The target is a putative restriction endonuclease domain-containing protein from Chroococcales.

Target sequence: MCNNQTYEVFSSDLRVWIPEHKRGVYPDVMVITGDAIFNENRQDEIVNPCLIFEVLSPSTSSYDRGDKFLYYRSISYLKEYILVDQVNYFIEHYTKTENNQWLLQEYQDINDMIKLNSIDIDLKISDIYENISITK

Starting nanobody binder, numbered sequentially along the chain: QVQLQESGGGLVQAGGSLRLSCAASGSTSIMARLGWYRQAPGKQRELVAVIVLSAINYADSVKGRFTISRDNAKNTVYLQMDSLRPEDTAVYYCNAILLFRLNVEYWGQGTQVTVSS

Predicted structure:
Amino acid sequence: MCNNQTYEVFSSDLRVWIPEHKRGVYPDVMVITGDAIFNENRQDEIVNPCLIFEVLSPSTSSYDRGDKFLYYRSISYLKEYILVDQVNYFIEHYTKTENNQWLLQEYQDINDMIKLNSIDIDLKISDIYENISITK
Amino acid sequence: QVQLQESGGGLVQAGGSLRLSCAASGSTSIMARLGWYRQAPGKQRELVAVIVLSAINYADSVKGRFTISRDNAKNTVYLQMDSLRPEDTAVYYCNAILLFRLNVEYWGQGTQVTVSS
Repeated sequence: MCNNQTYEVFSSDLRVWIPEHKRGVYPDVMVITGDAIFNENRQDEIVNPCLIFEVLSPSTSSYDRGDKFLYYRSISYLKEYILVDQVNYFIEHYTKTENNQWLLQEYQDINDMIKLNSIDIDLKISDIYENISITK
Repeated sequence: QVQLQESGGGLVQAGGSLRLSCAASGSTSIMARLGWYRQAPGKQRELVAVIVLSAINYADSVKGRFTISRDNAKNTVYLQMDSLRPEDTAVYYCNAILLFRLNVEYWGQGTQVTVSS
């Protein structure tokens, strides 16, 4: 029986601790399967996100695609990383494969569906953008 | 914004059944959490059944008797309540949290369920 019947979803108010890089980061949205694992005895930072969404701004997009993603890849629990652009309708979906590779799939059609396998949901691209303003 | 409308409450004898419905309107946004809470007089509001992303969870007191389901095409969540007991008497509330607005909870106005012995 699948024991991943519980999920926890957090906004940018909860910090992720990345031990390998000694960095704390605040994802825009993160999902945890099962119970949150807190760093030490703290209740304000966790170590086990399975899925992270980042909404790109002009000031953060190079960081989110670069060093931040490098830090996230060291998290063994992390299976999916989704970047949502604010300038255009454009989504980058990174999925960790069995061979420690990351598959990138891009979405530009607002009518497309994206499958988030680690949390077993399908999202329509237009639904993702309903609450995200396009900045130009 | 999301508006939640419950229906299906009422008076039923112990051992009976009711089906609650909660229709969501106003937004097609992705729900991080969608489900049912209840509040009996003088008690705190408590979880009954919830869908978090794709996972379902029930309060221990209702497991095996209540079934939560959803119809994505109608944007509606249901609570099938079987083998009702007097202690299930409460106002039942629909609750939703959107995936990209996790700091905002949406609540319906509630529907009364009364189970007579």

All structures and binding changes here were computed, not measured.

## Step 1: V52F/S54R

The predicted verdict on V52F/S54R was reduced binding. In CDR2, Val52 had packed on target Tyr7, while Ser54 hydrogen-bonded to the target's Ile119 backbone. The variant could not be placed reliably, and either larger side chain may have crowded the site.

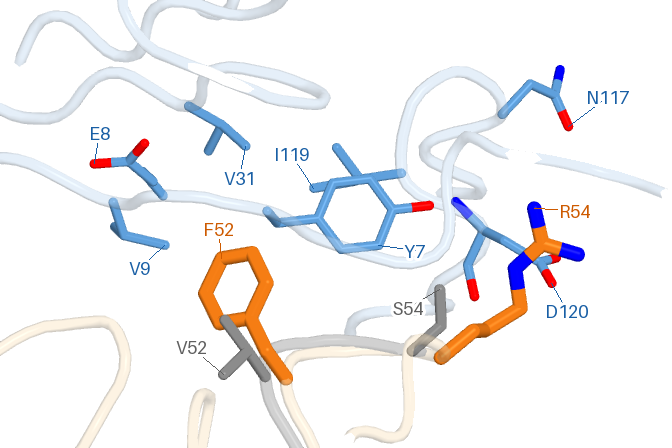
V52F/S54R laid onto the earlier pose near target Tyr7, Ile119 and Asp120, with old side chains gray, new ones orange and target residues blue. Only one of the repeated predictions is pictured each time, with dashes for its possible hydrogen bonds; the text follows the consensus of the predictions, so the two can differ.

## Step 2: I30T/L53F

What I30T/L53F did was boost predicted binding greatly. In CDR1, Thr30 stayed against target Asp127 and Ile128 but left Leu123, and binder Ser27 gained a hydrogen bond to Asp127. Binder Phe53 inherited leucine's contacts with target Tyr7, Val9, Val31, Ile119 and Ile121. The ring may have filled that hydrophobic patch better, but neither substitution was isolated. The pair became the working design.

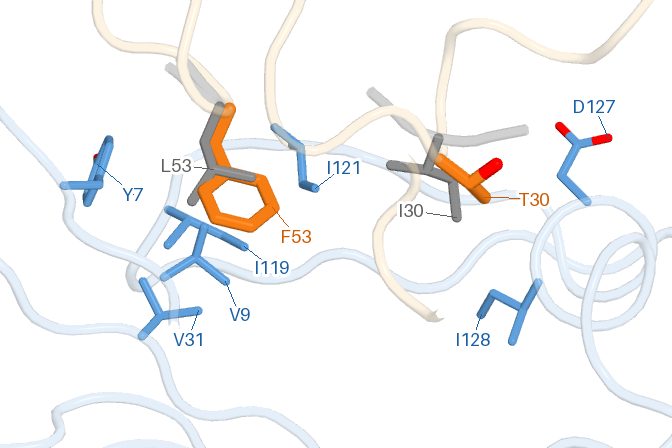
I30T/L53F beside target Tyr7, Val9, Ile121 and Asp127.

## Step 3: F53Y/S54P

With F53Y/S54P, predicted binding went down sharply. Tyrosine added a hydroxyl to the ring that had occupied the hydrophobic patch, and proline removed the serine that bonded to target Tyr7 and Ile119. Either could have hurt, but no dependable pose emerged to tell.

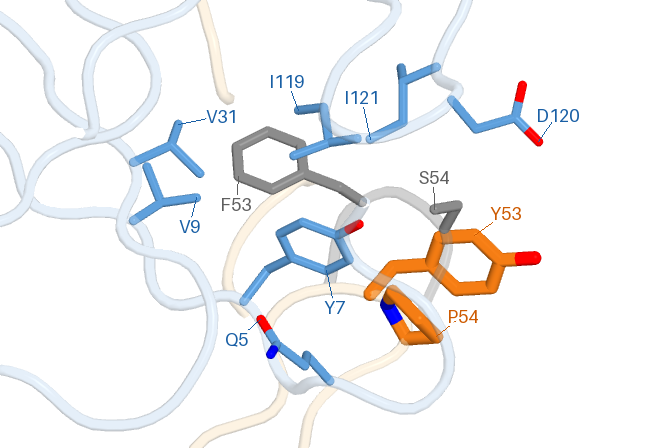
F53Y/S54P near target Tyr7, Val9, Ile119 and Ile121.

## Step 4: V52I/L99V

V52I/L99V strongly disfavored binding in the model. It enlarged the binder's Val52, beside target Tyr7, and shortened CDR3's Leu99, which had packed on target Phe53. The placement became uncertain, leaving the loss from these conservative substitutions unexplained.

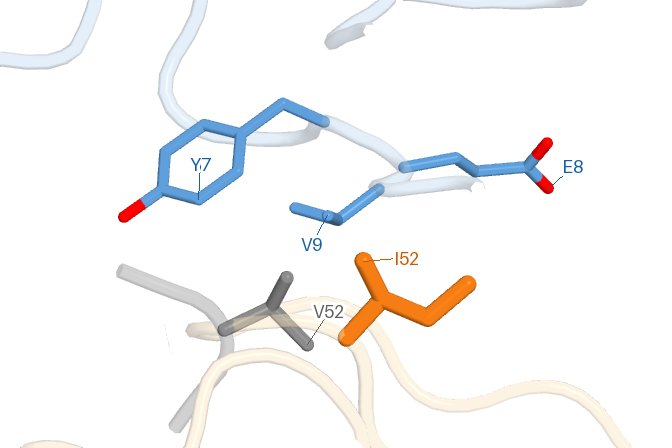
V52I beside target Tyr7, Glu8 and Val9.

## Step 5: T30N/L99F

T30N/L99F left the predicted hold much looser than the working design's. Asparagine replaced the threonine resting on target Asp127 and Ile128, and a rigid ring replaced the leucine against target Phe53. Without a credible complex, neither could be singled out.

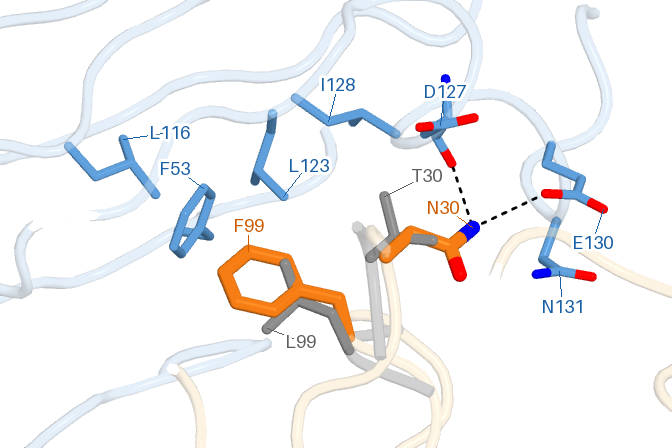
T30N/L99F near target Phe53, Asp127 and Ile128.

## Step 6: V52W

The computed verdict on V52W was greatly reduced binding. No trustworthy pose was found, but this substitution stood alone, suggesting that the space valine occupied beside target Tyr7 could not take a large ring.

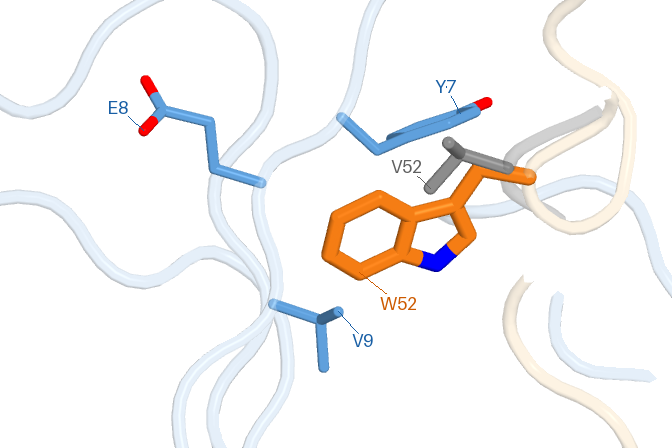
V52W laid onto the earlier pose beside target Tyr7, Glu8 and Val9.

## Step 7: S29L/S54T

S29L/S54T boosted predicted binding. The pose shifted, and Leu29 made no lasting contact where serine had bonded to target Asp127. Binder Ser27 also lost Asp127, but Thr28 and Thr30 now hydrogen-bonded to it, and Met31 packed on target Leu123. Thr54 gave up serine's contacts with target Ile119 and Asp120, bonding to Tyr7 through both backbone and side chain. The gain may have come from this overall reseating, and both substitutions were carried forward.

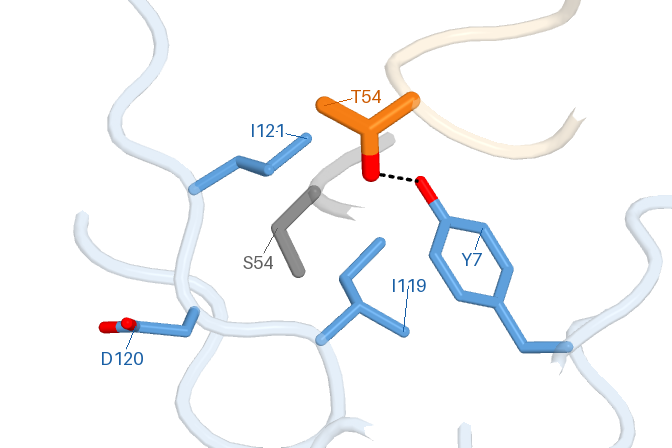
S54T beside target Tyr7, Ile119 and Asp120.

## Step 8: T30I/F53L

With T30I/F53L, predicted binding stayed roughly put. Ile30 still touched target Asp127 but could not hydrogen-bond through its side chain, and Leu53 kept only Ile121 of the target's hydrophobic patch. New contacts between binder Thr28 and target Glu130 may have compensated. This reversal of step 2 was not kept, but it suggested that the pair's earlier advantage depended on context.

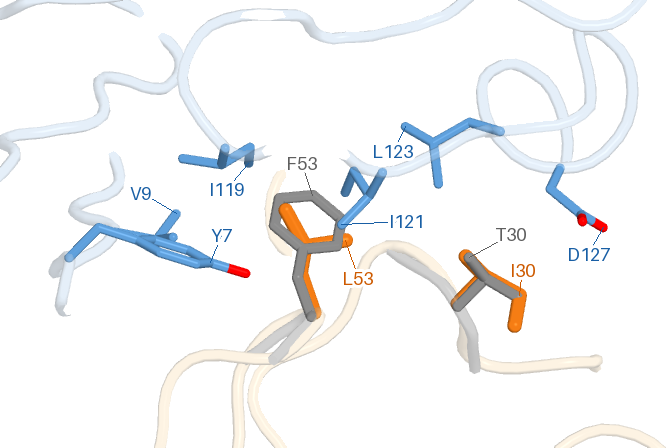
T30I/F53L near target Tyr7, Val9, Ile121 and Asp127.

## Step 9: F53E/L102S

F53E/L102S disfavored binding in the model. Glu53 brought a charge to the hydrophobic patch and retained only target Ile121. In CDR3, Leu102 had packed on target Ser12 and Asp13, whereas serine merely grazed Ser12 and Asp28. CDR1 also lost its hydrogen bonds to target Asp127, so several losses probably contributed.

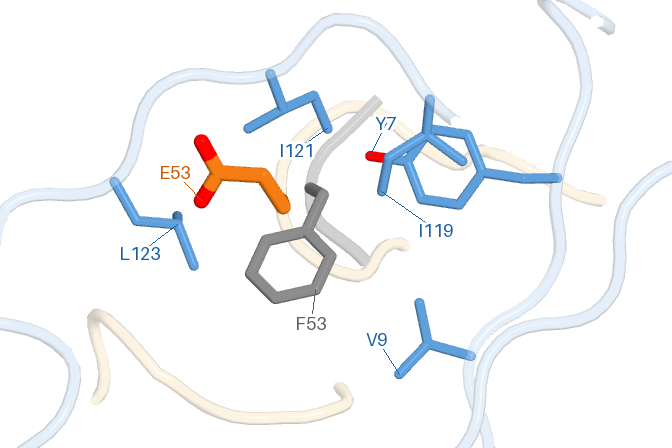
F53E among target Tyr7, Val9, Ile119, Ile121 and Leu123.

## Step 10: F53M

F53M loosened the predicted hold. Methionine only brushed target Tyr7, Val9, Ile119, Ile121 and Leu123, where the ring had packed, and binder Thr28 and Thr30 again lost their bonds to target Asp127. Hydrophobicity alone seemed insufficient, perhaps because a flexible chain seated the binder less firmly.

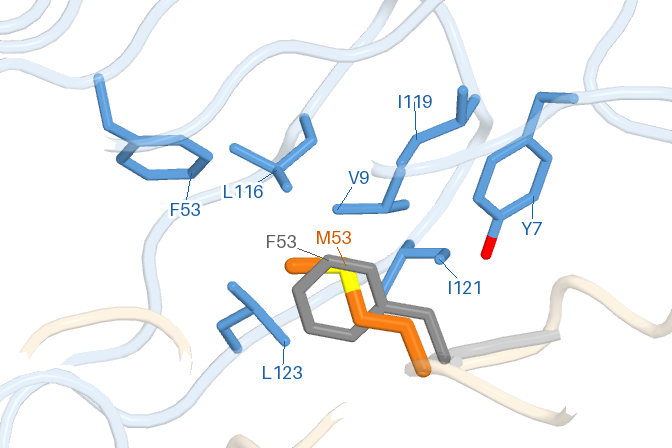
F53M among target Tyr7, Val9, Ile119, Ile121 and Leu123.

## Step 11: L102I

The predicted verdict on L102I was improved binding. Isoleucine kept target Asp13 and exchanged Ser12 for Ser11, while binder Phe100 gained packing on target Asp28. Branching nearer the backbone may have settled CDR3 against this loop. The substitution joined the working design.

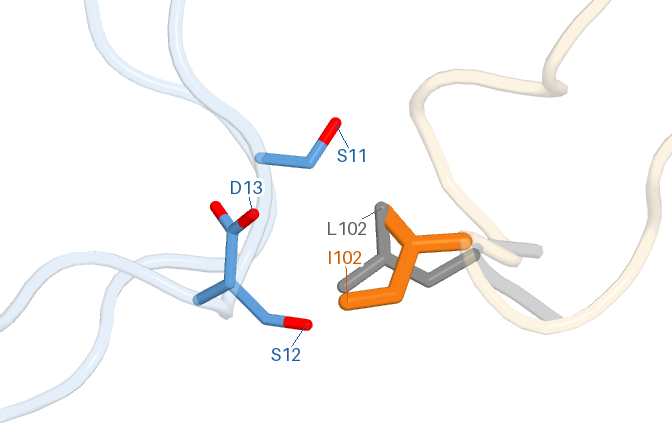
L102I beside target Ser11, Ser12 and Asp13.

## Step 12: S27T/L98F

What S27T/L98F did was leave predicted binding about as it was. Thr27 preserved serine's hydrogen bond and packing with target Glu130, and Phe98 lay against target Asn131 as leucine had. The added bulk found no new partners, and binder Ile102 lost target Asp13. Neither substitution was kept.

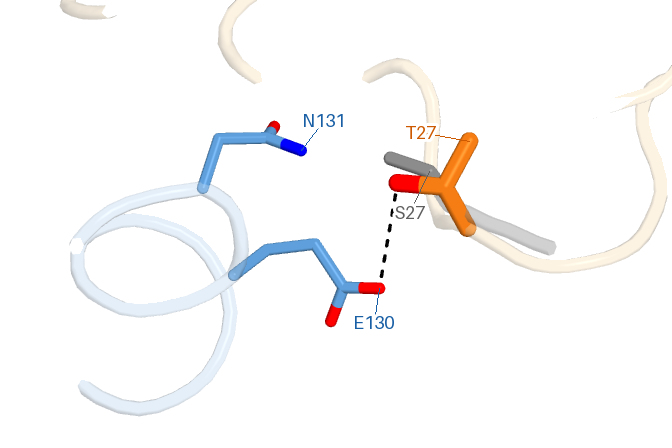
S27T beside target Glu130 and Asn131.

## Step 13: L99F/F100L

With L99F/F100L, predicted binding went down. Phe99 packed on more target residues, adding Ser11 and Val29 to Val9, but its backbone hydrogen bond moved from Ser11 to Asn131. Leu100 kept target Val29, Phe53, Val55 and Ile132 but lost Asp28. Binder Arg33 also lost its bond to the target's Val9 backbone, so moving the ring may have disturbed more than it added.

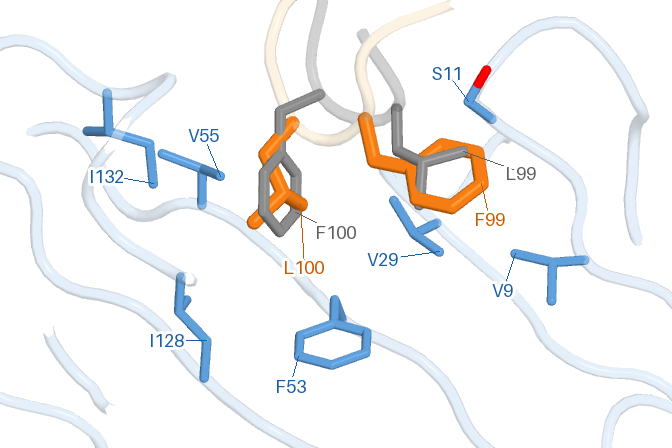
L99F/F100L among target Val9, Ser11, Val29, Phe53 and Ile132.

## Step 14: R33L/L99V

R33L/L99V heavily disfavored binding in the model. Leucine could not supply Arg33's hydrogen bond to the target's Val9 backbone, and valine shortened the side chain packed on that same residue. The pose was too uncertain to separate the effects, and the working design stood.

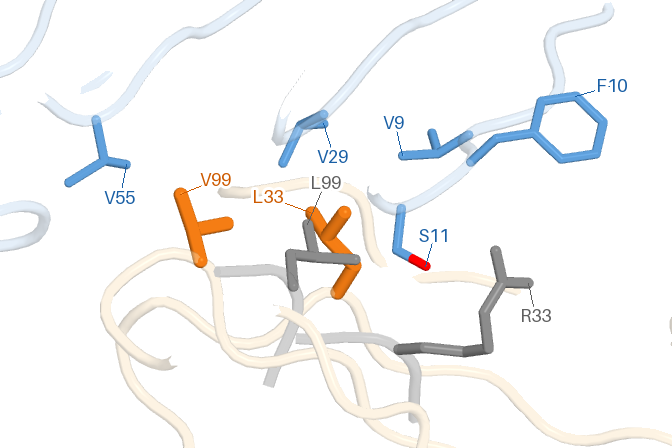
R33L/L99V near target Val9, Phe10 and Ser11.

## Step 15: T30D

T30D left the predicted hold far looser. Where threonine had hydrogen-bonded to target Asp127, aspartate set a negative charge close to both Asp127 and Glu130. The pose moved, and binder Ser27 and Thr28 lost hydrogen bonds to these acids, consistent with repulsion.

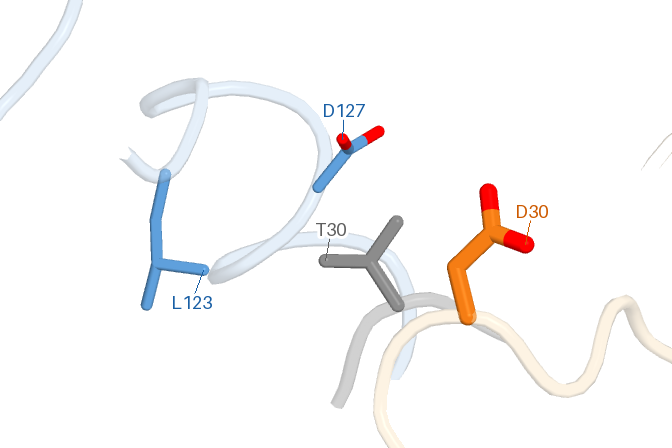
T30D near target Leu123 and Asp127.

## Step 16: V52Y

The computed verdict on V52Y was much weaker binding. Tyrosine kept valine's packing on target Val9 and added a hydrogen bond to Ser11, but binder Thr28 and Thr30 lost theirs to target Asp127. As with the other enlargements at position 52, bulk probably interfered with the binder's seating.

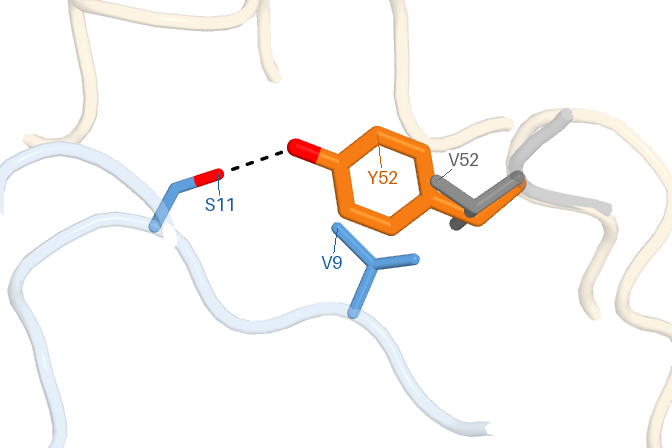
V52Y beside target Val9 and Ser11.

## The final design

The best design came from step 11 and carried S29L/I30T/L53F/S54T/L102I. It was predicted to bind far better than the start, with a confidently modelled interface.

Final sequence: QVQLQESGGGLVQAGGSLRLSCAASGSTLTMARLGWYRQAPGKQRELVAVIVFTAINYADSVKGRFTISRDNAKNTVYLQMDSLRPEDTAVYYCNAILLFRINVEYWGQGTQVTVSS

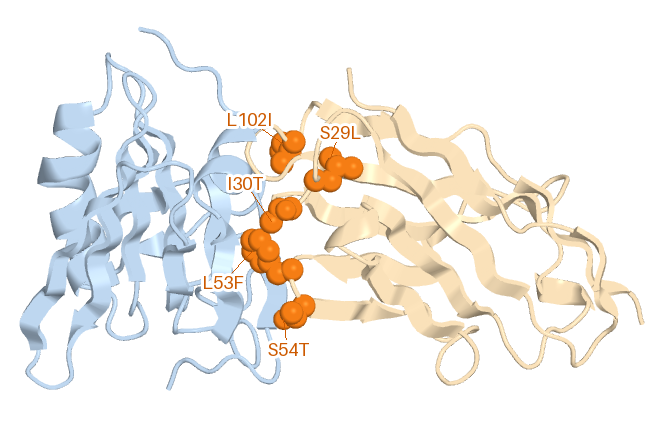
The final complex, with the target pale blue, the binder pale orange and side chains that differ from the start as orange spheres.

## What the target wants

The predictions favored hydrophobic packing from two loops. Binder Phe53 covered target Tyr7, Val9, Ile119, Ile121 and Leu123, while binder Phe100 lay against target Val29, Phe53, Val55 and Ile132. At binder position 53, phenylalanine beat methionine, though leucine was tolerated alongside Ile30. Compact valine suited position 52 and isoleucine suited 102. Every variant replacing Leu99 fared worse, although each carried a second substitution.

Polar contacts framed this packing. Small, neutral hydroxyl side chains at binder positions 27, 28 and 30 engaged target Asp127 and Glu130, while Thr54 bonded to target Tyr7 and Arg33 to the target's Val9 backbone. The predictions argued most clearly against large rings at position 52 and negative charge at 30, and against trading CDR1's hydrogen bonds for a new contact elsewhere.